The target is methylated-DNA--[protein]-cysteine S-methyltransferase from Bacteroidota, or possibly one domain of it.

Target sequence: MKLFYTDFETPLGKMIAIASETELKLLKFYDDKNIEKELQKLKLEKTEADLEIFKNLKIQIKEYFEGKRKSFDIKHNPFGSDFQIKTWKAIQKISYGSTSVYKELARKISSEKAARAVANACGQNKIVIIIPCHRVIGSNQKIGGYSAGVWRKAFLLNLENDN

Starting minibinder: EDEELEEEFKRIKKAVKELTKDDFSEDEQEELIELAKERVKRIWNWDPTDKKVKEKLLRQPDAMIKALVEEFVEEARQ

In silico complex, binder last:
Amino acid sequence: MKLFYTDFETPLGKMIAIASETELKLLKFYDDKNIEKELQKLKLEKTEADLEIFKNLKIQIKEYFEGKRKSFDIKHNPFGSDFQIKTWKAIQKISYGSTSVYKELARKISSEKAARAVANACGQNKIVIIIPCHRVIGSNQKIGGYSAGVWRKAFLLNLENDN
Amino acid sequence: EDEELEEEFKRIKKAVKELTKDDFSEDEQEELIELAKERVKRIWNWDPTDKKVKEKLLRQPDAMIKALVEEFVEEARQ
Repeated sequence: MKLFYTDFETPLGKMIAIASETELKLLKFYDDKNIEKELQKLKLEKTEADLEIFKNLKIQIKEYFEGKRKSFDIKHNPFGSDFQIKTWKAIQKISYGSTSVYKELARKISSEKAARAVANACGQNKIVIIIPCHRVIGSNQKIGGYSAGVWRKAFLLNLENDN
Repeated sequence: EDEELEEEFKRIKKAVKELTKDDFSEDEQEELIELAKERVKRIWNWDPTDKKVKEKLLRQPDAMIKALVEEFVEEARQ
């Protein structure tokens, strides 16, 4: 599979995206604690100018930060274990401006006892923002963790609550 | 800078002082304040299509400021 990359600026910092010509595989902040591992796992080629998926991605992310976009139209197929993929699919059902609790998400996937495994899968999210792991919180409205820093999670939750 | 940016800087200063009053010097506190200010300035300097979007992006809840400061404080304590 031939993979390409681009980067771009956001209010929350620089992001890197990796895709085939048709499907997004990675979208993360450059200072994410797992970014070097993720880049090592992927074969990368130089970013092609004018890749349509990257043009669409940059437009949609800009619209999201402007409060004008609540859902994304970007095809994605990240690599992951069966449990990770199941978790990420469940996370994608959480509506813009809403949240879900780790234990409740775990119950939908297998059982409430899997809440830690769900949290770990959230931390391994390959496509942040579009797969909205920032919308999964702890019991009693505790914000929980975020691999790119809890301050970004707080920002994203506030952005969605104000729009 | 603008009045709204200064309000965020005041929130940063308050958060740093509260989290570090017992174990950081005034010079160490000022360094943390400047690191956090630089992060907020990135939001301020981002160029949205609509100017009012920038103002909304800057108005962050106390929870976001606290989380940002805690991240820098934790790094400094390592």

All structures here, and all verdicts on whether binding rises, falls or holds, are computed rather than measured.

True or false: T49→D would boost the binder's predicted affinity. False; it stays about level. In a binder loop, T49 hydrogen-bonds to the target's E66. Aspartate gives that up for a salt bridge with the target's K68, plausibly an even trade. The starting design remains the baseline.

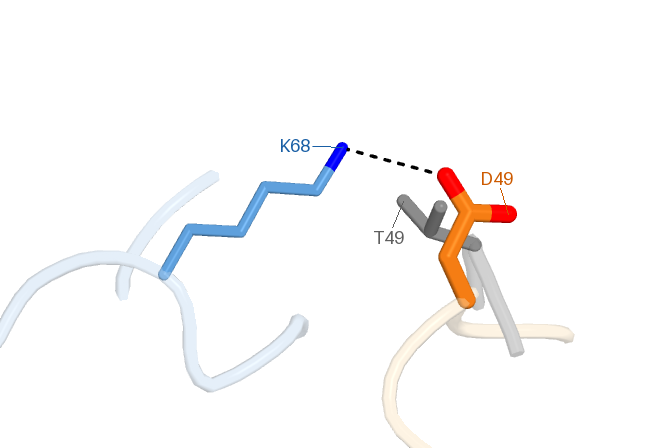
T49→D near the target's K68, with the old binder laid onto the new pose; close-ups show old side chains in gray, new ones in orange and target residues in blue. These views use one predicted model apiece and draw its polar contacts as dashes; the text follows the consensus of the predictions, so the two can differ.

Does V53→L make this a weaker binder in the prediction? Yes, far weaker. V53, in the binder's helix 3, rests against the target's E66. With leucine, no reliable docking emerges, so the larger side chain may not fit this arrangement. The swap is dropped.

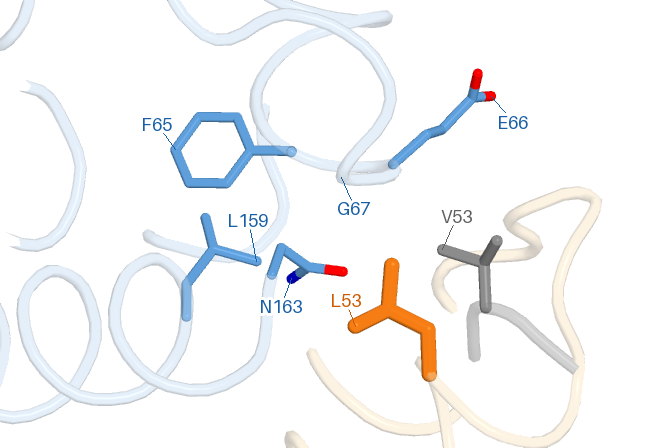
V53→L with target residues F65, E66, G67, L159 and N163.

Would W46→Y be a predicted step backward? Yes, a large one. W46, in helix 2, spreads across the target's T10, P11, K62, F65 and E66. Tyrosine leaves the binder's position uncertain, perhaps because this pose depends on the broader ring. The baseline stands.

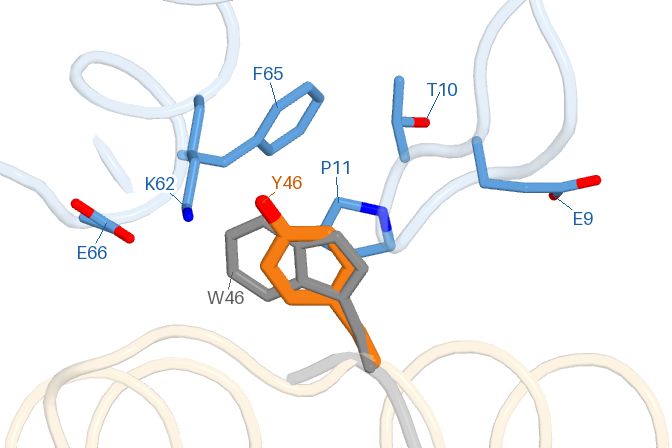
W46→Y with target residues E9, T10, P11, K62, F65 and E66.

Does K52→F leave predicted binding unchanged? No, it rises sharply. The helix 3 lysine has no lasting contact, whereas phenylalanine lies against the target's E66, G67, L159 and N163, probably burying surface that was going unused. The binder also shifts: its W46 leaves the target's K62, F65 and E66, and its D47 forms a salt bridge with K62, though near the like-charged E66. This becomes the baseline.

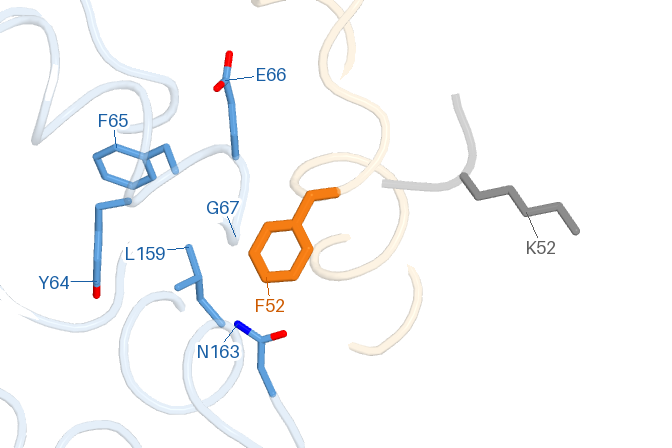
K52→F with target residues Y64, F65, E66, G67, L159 and N163, the old binder laid onto the new pose.

True or false: R42→N would raise the computed affinity. False; it falls steeply, and no dependable pose is found. R42, in the binder's helix 2, has no steady partner on the target in this baseline, so contacts do not explain the loss. Arginine stays.

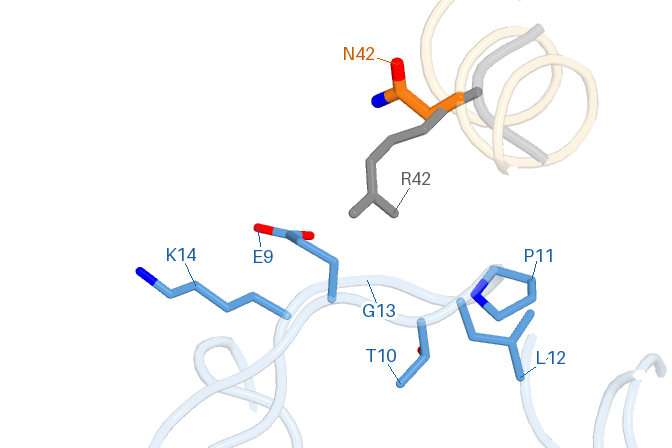
R42→N beside the target's stretch from E9 to K14.

Does I43→V + D47→F + L68→K weaken modelled binding? Yes, greatly, leaving no trustworthy docking. The swaps shorten the side chain touching the target's F155, remove the salt bridge to its K62 and put a charge where leucine meets its W151. Any of these could be costly, and none is kept.

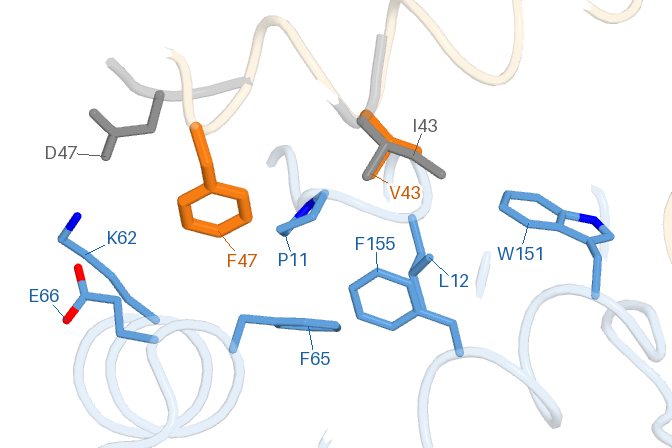
I43→V + D47→F with target residues P11, L12, K62, F65, E66, W151 and F155.

Would D50→S + V69→I set predicted binding back? No, it is more like standing still. The binder's loop residue D50 presses against the target's E66, acid beside acid. Serine removes the repulsion but also most of the contact, effects that may cancel. Position 69, in helix 4, makes no regular target contact either way. The baseline is unchanged.

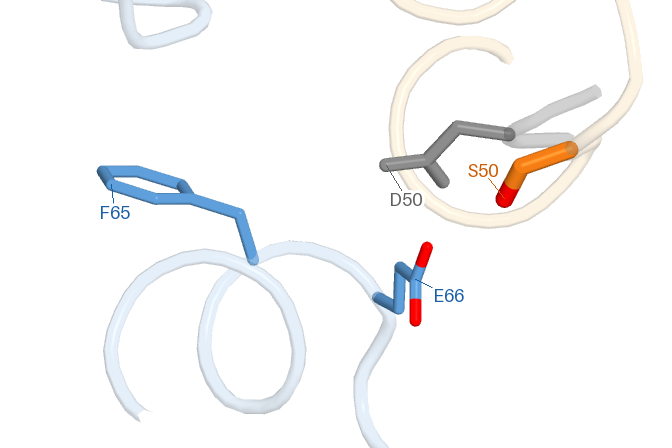
D50→S with the target's F65 and E66.

Does P61→F leave the expected binding where it is? No, it drops a long way. The binder's loop proline sits against the target's N158, while phenylalanine finds no steady partner. The pose shifts, and the binder's D47 loses its salt bridge to the target's K62. Proline's rigidity may help shape the turn into helix 4, and it stays.

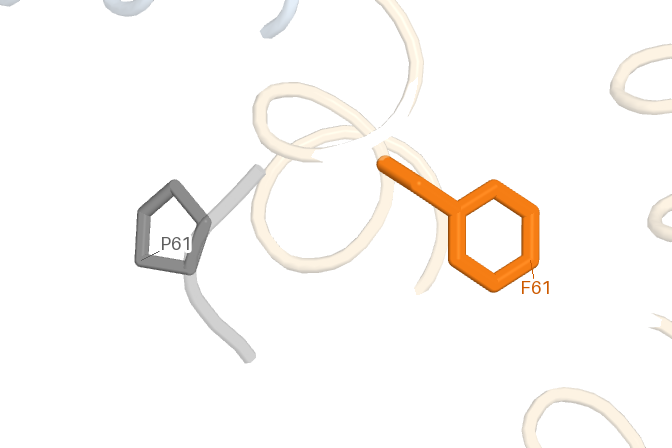
P61→F, with the old binder laid onto the new pose and no target residue close enough to draw.

True or false: W46→Y + V53→L would boost predicted affinity. True, it goes up. Tyrosine keeps the tryptophan's contacts with the target's E9, T10 and P11 and adds a hydrogen bond to the E9 backbone. Leucine still touches the target's P11 but now reaches F155 instead of F65, a nonpolar setting that suits it.

Each swap failed alone in the starting design. The shift that came with F52 may have made them fit, or they may need each other. Both enter the baseline.

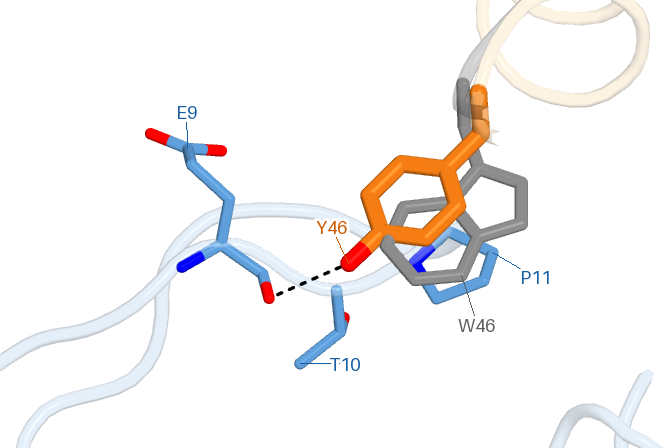
W46→Y with the target's E9, T10 and P11.

Does R39→F + L57→Y make a weaker binder, as modelled? Yes, much weaker, with no clear placement on the target. R39, in helix 2, lies against the target's W151, and L57, in helix 3, only grazes its F155. Rings might seem natural partners for these aromatic residues, but one or both may be poorly accommodated. Neither is kept.

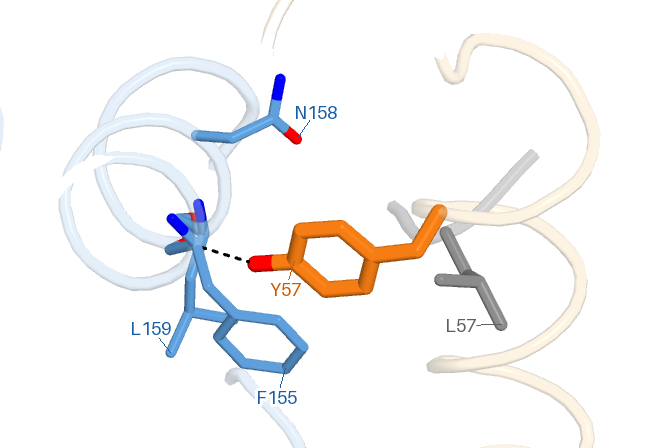
L57→Y with the target's F155, N158 and L159.

Would Y46→Q + M64→F be a step backward in the prediction? Yes, a big one, and the pose becomes unreliable. Glutamine can hydrogen-bond but lacks a ring to lay on the target's P11. In helix 4, M64 fits against the target's A154, F155 and N158, where a rigid phenylalanine may be too bulky. The blame cannot be divided, and the baseline holds.

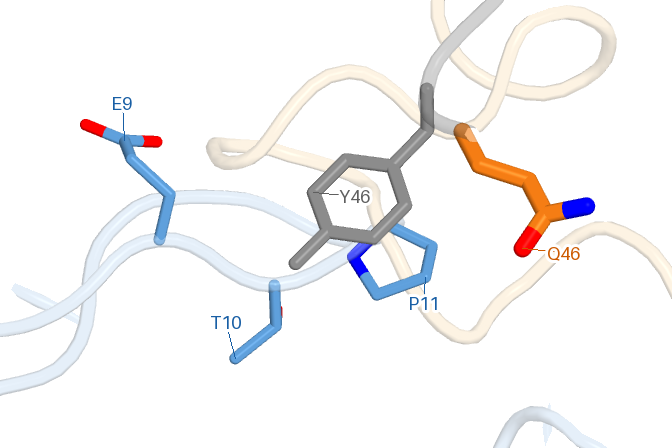
Y46→Q with the target's E9, T10 and P11, the variant laid onto the earlier design's pose.

Does K56→F + L57→Y leave computed binding unchanged? No, it falls heavily, and no convincing complex forms. K56, in the binder's helix 3, rests on the target's L159 and hydrogen-bonds to N158 and the N161 backbone. A phenylalanine side chain cannot supply such a bond. L57→Y has now failed in two combinations, making it suspect too, and both swaps are discarded.

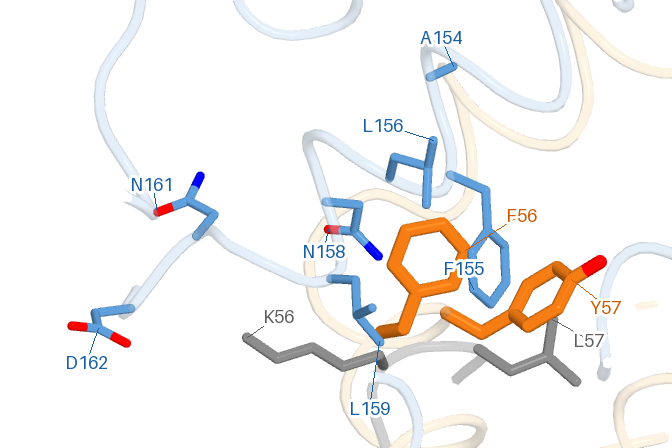
K56→F + L57→Y with target residues including F155, N158, L159 and N161, the variant laid onto the earlier design's pose.

True or false: D50→F would improve predicted affinity. False; it goes down. Where aspartate touches the target's E66, the ring also reaches K62 and F65. However, the binder's D47 loses its salt bridge to K62, which may outweigh the added packing. D50 remains.

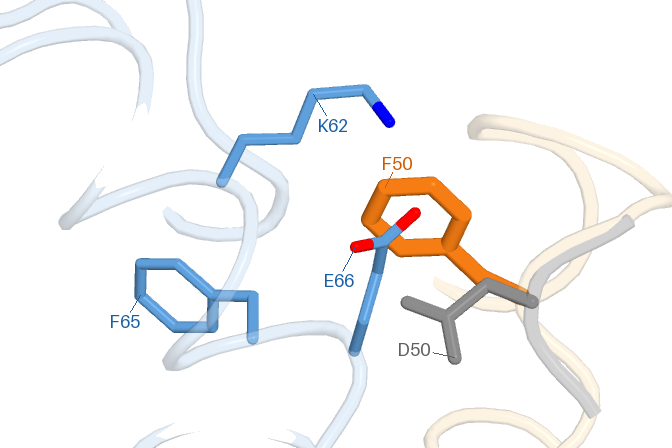
D50→F with the target's K62, F65 and E66.

Is D50→S + K56→Q + L68→F expected to weaken binding? Yes, by a wide margin. Serine lets go of the target's E66, while F68 still meets its W151. Glutamine keeps the backbone hydrogen bond to the target's N158 but loses L159 and N161, and the binder's D47 salt bridge also disappears. Since D50→S was tolerated in an earlier pair, suspicion leans toward the other swaps. None carries forward.

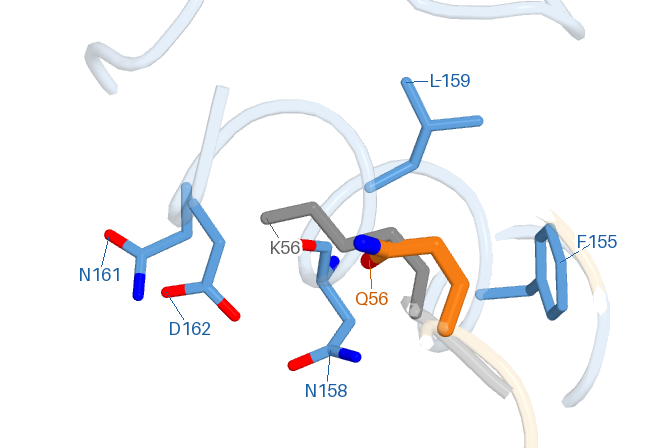
K56→Q with target residues F155, N158, L159, N161 and D162.

Would A36→I + Q60→S + M64→V move predicted binding backward? No, it is a step forward. Position 36, in helix 2, has no steady target contact before or after, and loop position 60 only brushes the target's N158. Valine keeps the methionine's contacts with the target's A154 and N158 but loses F155. With no new contact to explain the gain, a better fit or a steadier fold is only a guess. All three join the baseline.

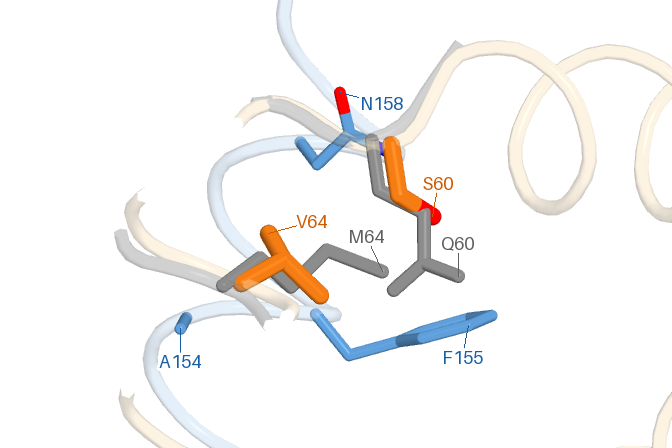
M64→V + Q60→S with the target's A154, F155 and N158.

Does R59→G leave modelled binding unchanged? No, it declines sharply. Either residue makes only glancing contact with the target's N158, but glycine may loosen the binder's helix 3. Elsewhere the binder's I43 loses the target's P11, Y46 stops packing against E9, and D47 loses its salt bridge to K62. Arginine is retained.

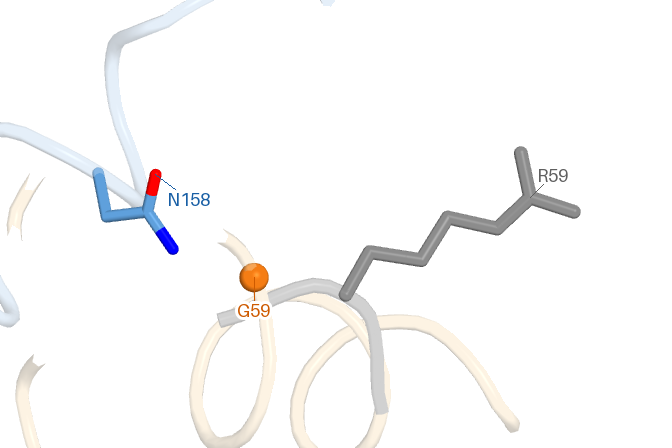
R59→G with the target's N158.

True or false: F24→L + R42→N + L68→M would boost computed affinity. False; it is far lower. Loop position 24 has no steady target contact, N42 just skims the target's P11, and M68 meets W151 as leucine did. The binder's V64 and E71 lose packing against the target's N158 and W151, respectively. R42→N already failed alone, so it is the likeliest cause, though unproven here. The baseline stays.

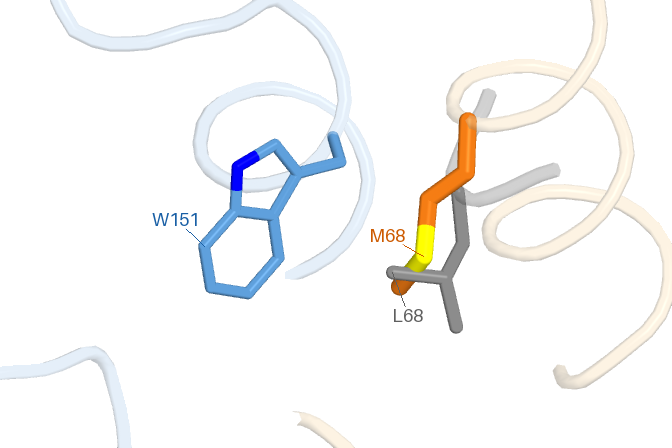
L68→M with the target's W151.

The best design overall carries A36→I + W46→Y + K52→F + V53→L + Q60→S + M64→V. It is predicted to bind far better than the start, with a confidently modelled interface.

Final minibinder: EDEELEEEFKRIKKAVKELTKDDFSEDEQEELIELIKERVKRIWNYDPTDKFLKEKLLRSPDAVIKALVEEFVEEARQ

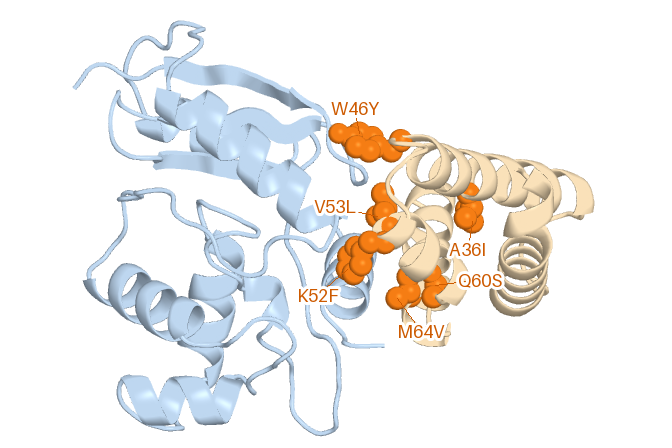
The whole final complex, with the target in pale blue, the binder in pale orange and side chains that differ from the start as orange spheres.

For this target, the predictions favor a ring at binder position 52, against the target's E66, G67 and L159, the only swap that helps on its own. With it in place, they favor binder Y46 along the target's E9 to P11, together with aliphatic L53 and I43 against P11 and F155. In helix 4, the compact nonpolar V64 meets the target's A154 and N158, while A67, L68 and E71 join helix 2's R39 around the target's W151.

The favored polar contacts are an acid at binder position 47 for the target's K62 and a lysine at 56 reaching its N158 and N161. The predictions also favor keeping the binder's R42, R59 and P61, despite their sparse contacts. They discourage phenylalanine at binder positions 50 and 61 and, less certainly because those swaps came in groups, rings at 39, 47, 56, 57, 64 and 68.